# Side-chain requirements of a minibinder against bacterial ATPase P

The surface that the binder covers on bacterial ATPase P is a mostly helical patch, where nonpolar side chains lie among charged ones, together with a strand and loop near the start of the chain. The binder is a helical minibinder of 93 residues.

Target sequence, which may be a single domain of the protein: MIEIDIPGQHAYRFKHLVLDLNGTVSLDGNILEGVPERIELLRSLVDIIIVTADTRGRAQHVGQSLRVKIHKIGPGDEQIQKLELVRQLGRNSTVSIGNGSNDASMLKESMLGICVLGPEGTSSEAMANCDLATPGINAALDLLIKPERLIATLRK

Starting binder sequence: HVDLPALRASERRALLQDLARRGDFDLFFYYFRENPEYVGEVIVNLYVVHEESDAGLRERIRQALRVNYALARDEAERAYVALLLRVAFGENQ

The predicted pose of the binder on its target:
Amino acid sequence: MIEIDIPGQHAYRFKHLVLDLNGTVSLDGNILEGVPERIELLRSLVDIIIVTADTRGRAQHVGQSLRVKIHKIGPGDEQIQKLELVRQLGRNSTVSIGNGSNDASMLKESMLGICVLGPEGTSSEAMANCDLATPGINAALDLLIKPERLIATLRK
Amino acid sequence: HVDLPALRASERRALLQDLARRGDFDLFFYYFRENPEYVGEVIVNLYVVHEESDAGLRERIRQALRVNYALARDEAERAYVALLLRVAFGENQ
């Protein structure tokens, strides 16, 4: 569990980290440098789930390599399916990270939604529906590892 | 000894990071062993201090991890210590 006390706000108690795959933790099908080490640390604190349509056919390999669960989404509205995952896990105990328009509802529903300004770019819809943005996935993961930075960003 | 679960999350982080910064690893690893539900949080706080430390304190952290790997009471304790040896120092156990 990640517990965060933010002055002037309620305490966060995260049990789940939901990650978008393509454009967030990977570029062109390859896991971004620095992600595996941070995921290994964060697995000691929370349950980690990668949510993806798996259009590249890489999801099982990524899940095995990072030792995290994969939630494959099926045909239909990707945004709704990612939203439903957050609701099933419990929105109040979930932090989510994404970059695309199909992440926007997931980011908004989660107690904390982090938008990544990553190498594939970022949709304006994702930016409009997140609680904060970071200049890459490792900066987002570092906010969860070193929560003092997160507290400083979110305090009112 | 303070009751770690009774502290607020910010107070737990402050206590654990202060012990690590001072190099009080006997007391630091006392909290690690006595609070099995917090072992991940404890290890991550040691990682945070490692990342900000000079070479001298980093080497002391490395040696404290090696000692506590050998002293681990079960596979869960050993795995968390091994995790940090791997991530911070590139050491496989």
């Amino acid at each position: 569990m990640i517990e965060i006390d933010i002055p002037g706000q309620h305490a966060y108690r995260f049990k789940h980290l939901v990650l978008d795959l393509n454009g967030t933790v990977s570029l062109d099908g390859n896991i971004l440098e620095g992600v595996p080490e941070r995921i290994e640390l964060l697995r000691s604190l929370v349950d980690i789930i990668i949510v993806t349509a798996d259009t590249r056919g890489r999801a099982q390999h990524v899940g095995q390599s990072l030792r995290v669960k994969i939630h494959k989404i099926g045909p239909g509205d990707e945004q709704i399916q990612k939203l439903e995952l957050v609701r099933q896990l419990g929105r109040n105990s979930t932090v989510s990270i994404g970059n695309g328009s199909n992440d926007a509802s997931m980011l908004k529903e989660s107690m904390l939604g982090i938008c990544v300004l990553g190498p594939e770019g970022t949709s304006s819809e994702a930016m409009a529906n997140c609680d904060l943005a970071t200049p890459g996935i490792n900066a987002a993961l570092d906010l969860l590892i070193k929560p003092e930075r997160l507290i400083a960003t979110l305090r009112k | 000894h303070v009751d770690l679960p009774a502290l607020r999350a910010s107070e737990r982080r402050a206590l654990l990071q202060d012990l690590a910064r001072r190099g009080d690893f006997d007391l630091f690893f006392y909290y690690f062993r006595e609070n099995p539900e917090y072992v991940g949080e404890v290890i991550v706080n040691l990682y945070v201090v490692h990342e900000e430390s000079d070479a001298g304190l980093r080497e002391r952290i490395r040696q404290a991890l090696r000692v506590n790997y050998a002293l681990a009471r079960d596979e869960a304790e050993r795995a968390y210590v091994a995790l940090l040896l791997r991530v911070a120092f590139g050491e496989n156990q």

All structures and effects on binding described here are computed, not measured.

In the starting design, the first lead, R12 and R13 of binder helix 1 form salt bridges with target E3 and E148 respectively, while A9 and S10 make backbone hydrogen bonds to target D5. Helix 3 sets V44 against target L45, Y47 against target L41 and I145, and V48 against target K146. Helix 5 covers target E40, L41 and S44 with Y80, L83, R86 and V87. Mutations always refer to the binder.

## 1. R12N

The R12N mutant, altered in helix 1, scores far below the current lead. Arginine forms a salt bridge with target E3, whereas with asparagine the binder cannot be placed reliably. The shorter, neutral amide probably lacks both the reach and the charge to hold that glutamate.

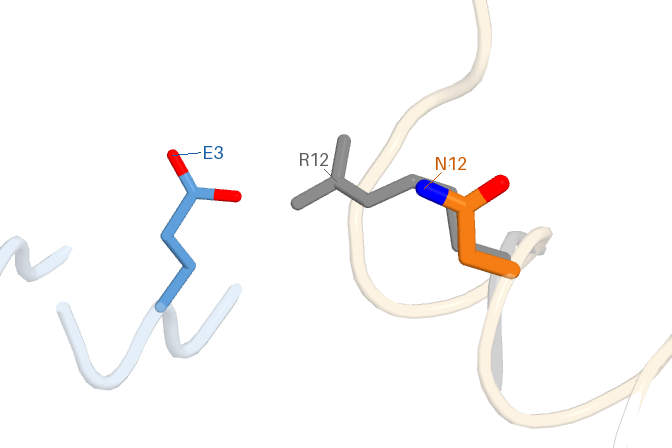
R12N beside target E3, with the old side chain in gray, the new one in orange and the target residue in blue. These views use one predicted model apiece and draw its polar contacts as dashes; the discussion ignores those that don't recur across predictions.

## 2. R12K and Y80F

Combining R12K in helix 1 with Y80F in helix 5 has a strongly negative predicted effect. Lysine keeps the salt bridge to target E3, and phenylalanine rests on target S44 as tyrosine does, although binder V87 loses contact with target E40. These modest differences hardly explain so large a drop, and neither mutation can be singled out.

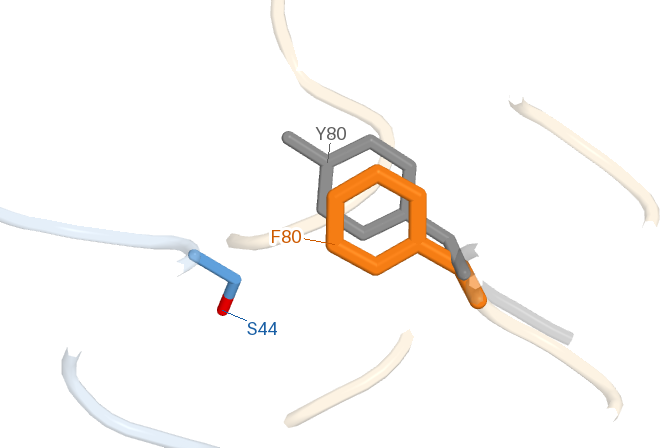
Y80F beside target S44.

## 3. V48E

With V48E in helix 3, the design is expected to be a much weaker binder. Valine lies against target K146, which might seem to invite a salt bridge, yet the glutamate mutant has no dependable binding mode. The position may need nonpolar contact with the lysine's hydrocarbon stem, and nearby target E148 could repel an acid.

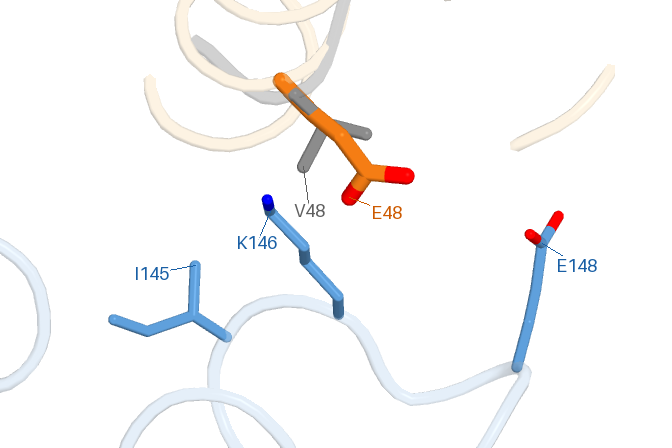
V48E with target I145, K146 and E148.

## 4. R86Q

The predicted effect of R86Q, in helix 5, is large and negative. The salt bridge to target E40 disappears, and the binder adopts a different pose in which glutamine touches target L117. This suggests that the charge pair helps fix the binder's position in a way a neutral amide cannot.

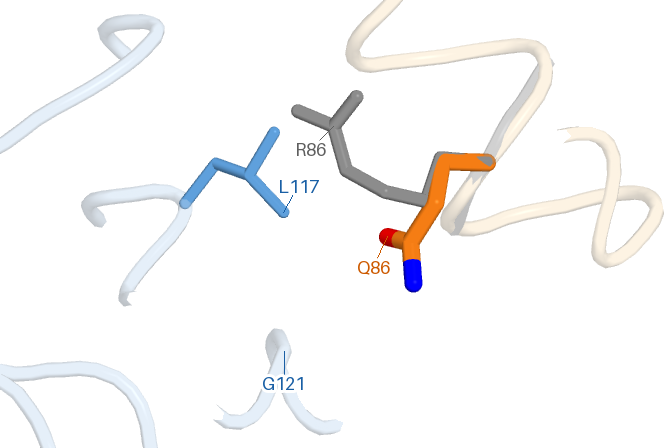
R86Q with target L117 and G121, the old binder superimposed on the new pose.

## 5. L27R

L27R, in helix 2, scores about level with the current lead and is not retained. Neither leucine nor arginine makes a persistent contact with the target, which probably explains why so marked a change in chemistry matters so little.

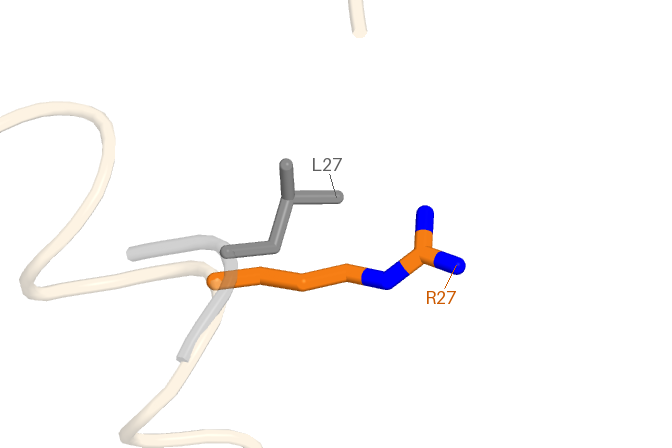
L27R, with no target residue near enough to draw.

## 6. V48M and R86Y

A mutant carrying V48M in helix 3 and R86Y in helix 5 scores far below the current lead. The valine against target K146 and the arginine paired with target E40 are both replaced, and no reliable complex emerges. Losing the charge could be enough, judging from R86Q, so the effect of methionine remains unknown.

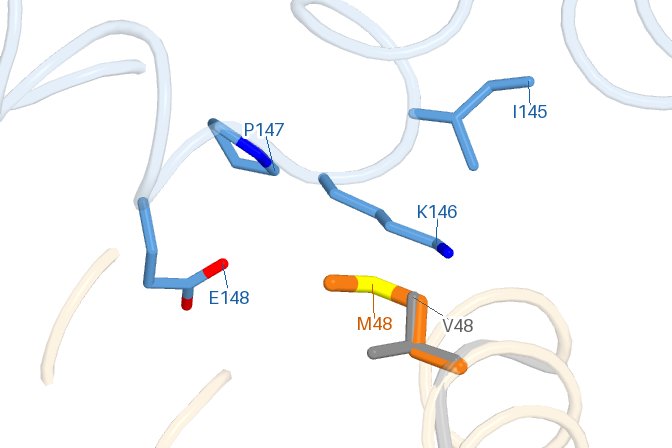
V48M superimposed on the earlier pose, with target I145, K146, P147 and E148.

## 7. R86K and V87L

Together, the helix 5 mutations R86K and V87L are expected to give a much weaker binder. In the lead, R86 pairs with target E40 and V87 nestles against target E40 and L41; the mutant's placement is uncertain. Charge and hydrophobicity are both conserved, so length or shape probably matters at one position or both.

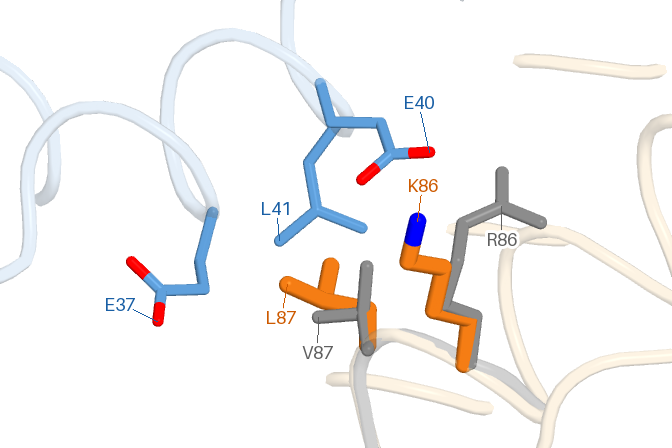
R86K and V87L superimposed on the earlier pose, with target E37, E40 and L41.

## 8. Y47I and Y80M

For Y47I in helix 3 with Y80M in helix 5, the predicted effect is strongly negative. Binder Y47 covers target L41 and I145, and Y80 meets target S44; without these rings, the model finds no convincing arrangement. Isoleucine may be too short to span the two nonpolar residues, although its effect cannot be separated from that of Y80M.

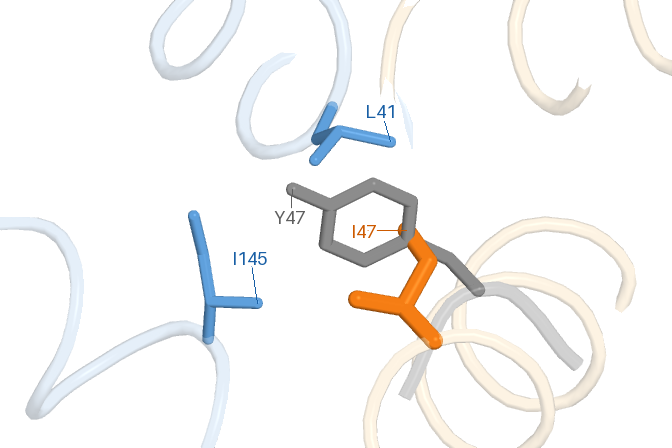
Y47I with target L41 and I145.

## 9. V44F

V44F, in helix 3, scores far below the current lead. Valine sits against target L45, but the phenylalanine mutant has no well-defined position on the target. Both side chains are hydrophobic, so the likely problem is a ring too bulky for the space that valine fills.

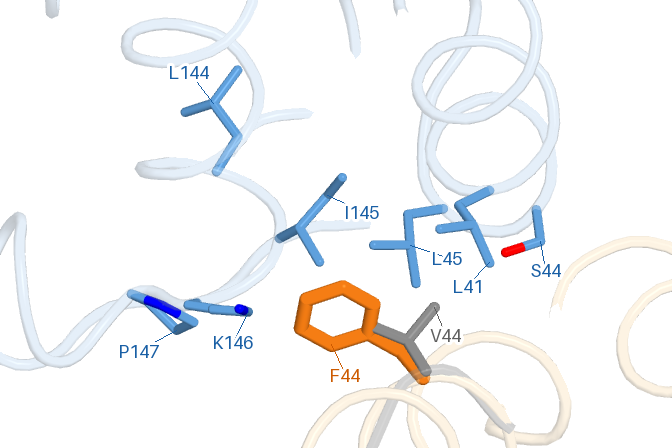
V44F superimposed on the earlier pose, among target residues including L41, S44, L45 and I145.

## 10. D74S and L83M

Pairing D74S in a loop with L83M in helix 5 has a positive predicted effect, and this mutant becomes the current lead. Position 74 has no lasting target contact in either form. Binder L83 touches target E40, whereas M83 also reaches target L41. Flexible, unbranched methionine plausibly fits the nonpolar patch better, but the loop mutation may also contribute.

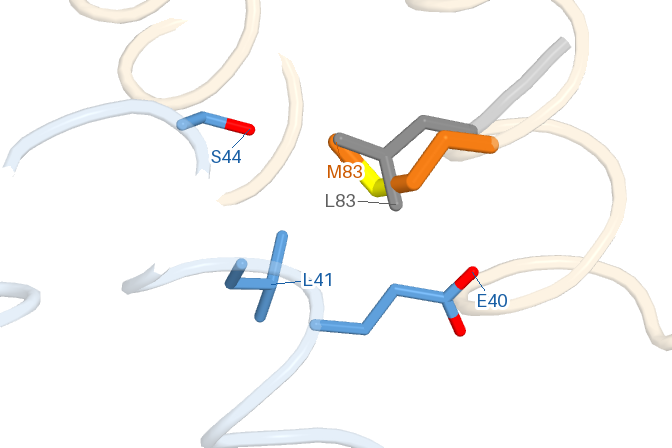
L83M with target E40, L41 and S44.

## 11. V87K

Adding V87K to helix 5 of the new lead is expected to make it a much weaker binder. Valine contacts target E40 and L41, while lysine leaves the binding mode unresolved. Although lysine could in principle pair with the glutamate, placing a long, charged chain over the leucine probably costs more than it returns.

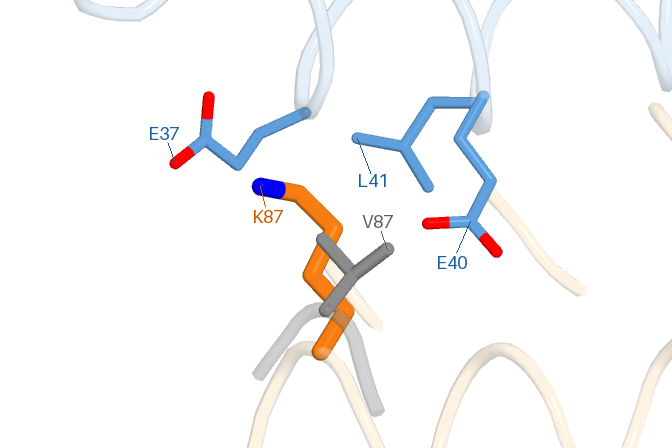
V87K with target E37, E40 and L41.

## 12. V48Y and R86H

The combination of V48Y in helix 3 and R86H in helix 5 scores far below the current lead. Tyrosine retains the valine's contact with target K146 and adds target I145. Histidine replaces the salt bridge to target E40 with a hydrogen bond, and no longer puts a like charge near target R67. Loss of the ion pair may outweigh these apparent gains, though the tyrosine's bulk could also be responsible.

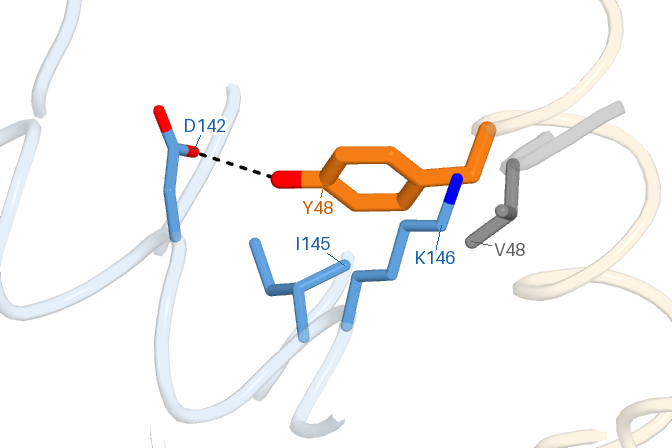
V48Y with target D142, I145 and K146.

## 13. E52I

E52I, in helix 3, has a large negative predicted effect. The glutamate makes no consistent target contact, yet the isoleucine mutant cannot be positioned with confidence. The contacts do not explain this, though longer-range attraction between the glutamate and target K146 is one possibility.

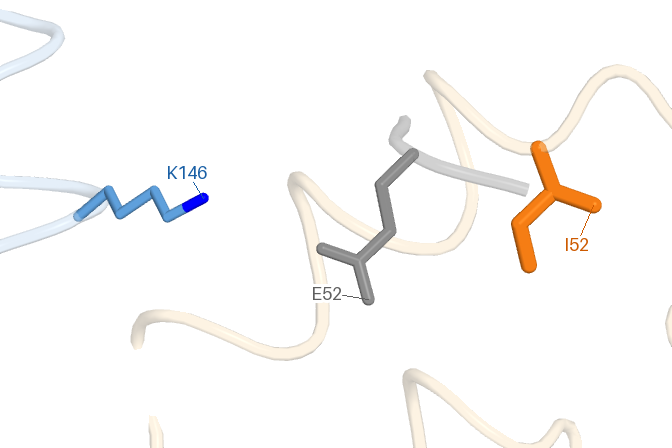
E52I superimposed on the earlier pose, with target K146.

## 14. V39Q

The V39Q mutant, altered in helix 3, is expected to be a stronger binder and becomes the current lead, retaining D74S and L83M. Neither valine nor glutamine engages the target steadily, but binder V44 now touches target L41 as well as L45. The benefit may therefore be indirect, through a small adjustment in how the helix sits.

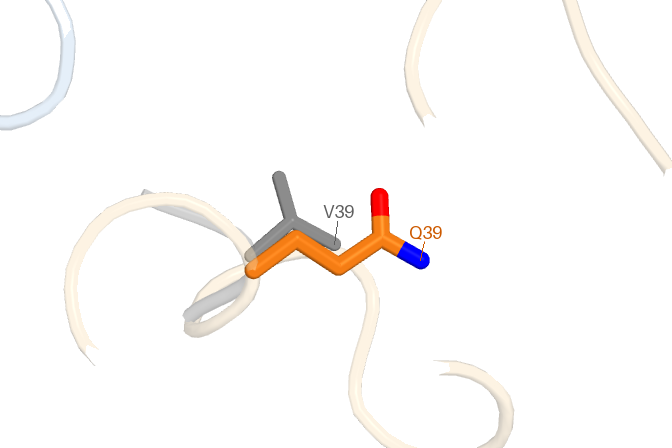
V39Q, with no target residue near enough to draw.

## 15. Y80H

Y80H, in helix 5, scores above the current lead and is carried forward. Tyrosine rests against target S44, whereas histidine only grazes it, so added contact cannot explain the gain. A smaller polar ring may be easier to accommodate beside the serine.

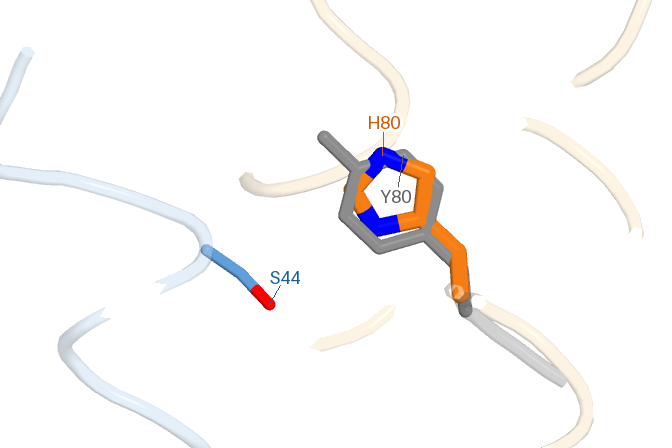
Y80H beside target S44.

## 16. R86N

For R86N, in helix 5, the predicted effect is negative, and the current lead stands. Arginine pairs with target E40 while lying near the like charge of target R67; the short, neutral asparagine makes no stable target contact. The attraction appears to be worth more than relief from the repulsion, consistent with the other mutants at this position.

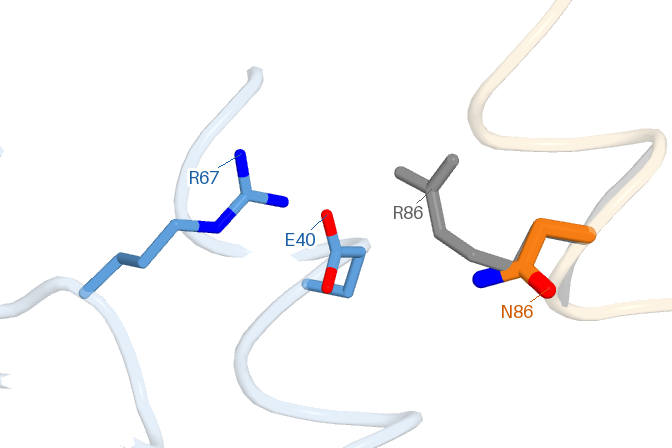
R86N with target E40 and R67.

## The final design and what the predictions favor

The best design is mutant 15, which carries V39Q, D74S, Y80H and L83M. It scores far above the starting design, and its interface is predicted with confidence.

Final binder sequence: HVDLPALRASERRALLQDLARRGDFDLFFYYFRENPEYQGEVIVNLYVVHEESDAGLRERIRQALRVNYALARSEAERAHVAMLLRVAFGENQ

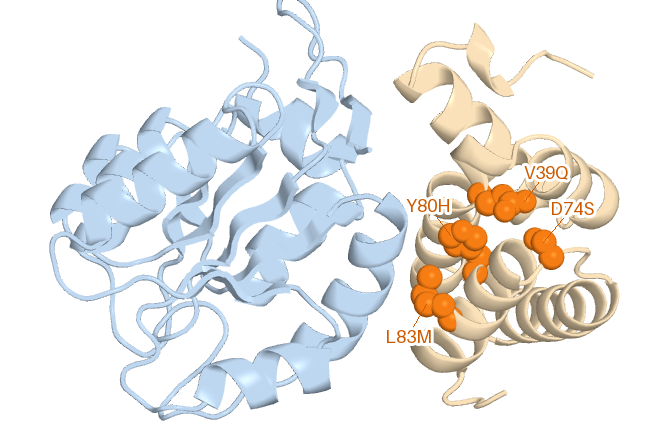
The final complex, with the target in pale blue, the binder in pale orange and side chains that differ from the start as orange spheres.

The predictions favor a closely fitted nonpolar center over target L41, L45 and I145. The binder supplies it with compact valines at 44, 48 and 87, a tyrosine ring at 47 and a flexible methionine at 83, although the evidence at 47 and 83 comes only from double mutants. They disfavor a bulky ring at 44, an acid at 48 and a lysine at 87, even though the last two have an opposite charge nearby on the target.

Around this center, they favor long, positive side chains facing the target's glutamates: binder R12 with target E3, and binder R86 with target E40. Binder R13 pairs similarly with target E148 but is untested. Neutral amides at 12 or 86 are predicted to weaken binding, and lysine appears there only in double mutants that score poorly.

At the margins, the predictions prefer histidine to tyrosine at binder position 80, glutamine to valine at 39, and glutamate to isoleucine at 52. Positions with little or no direct contact should therefore not be assumed free to vary: at these three, the more polar side chain is expected to give the stronger binder.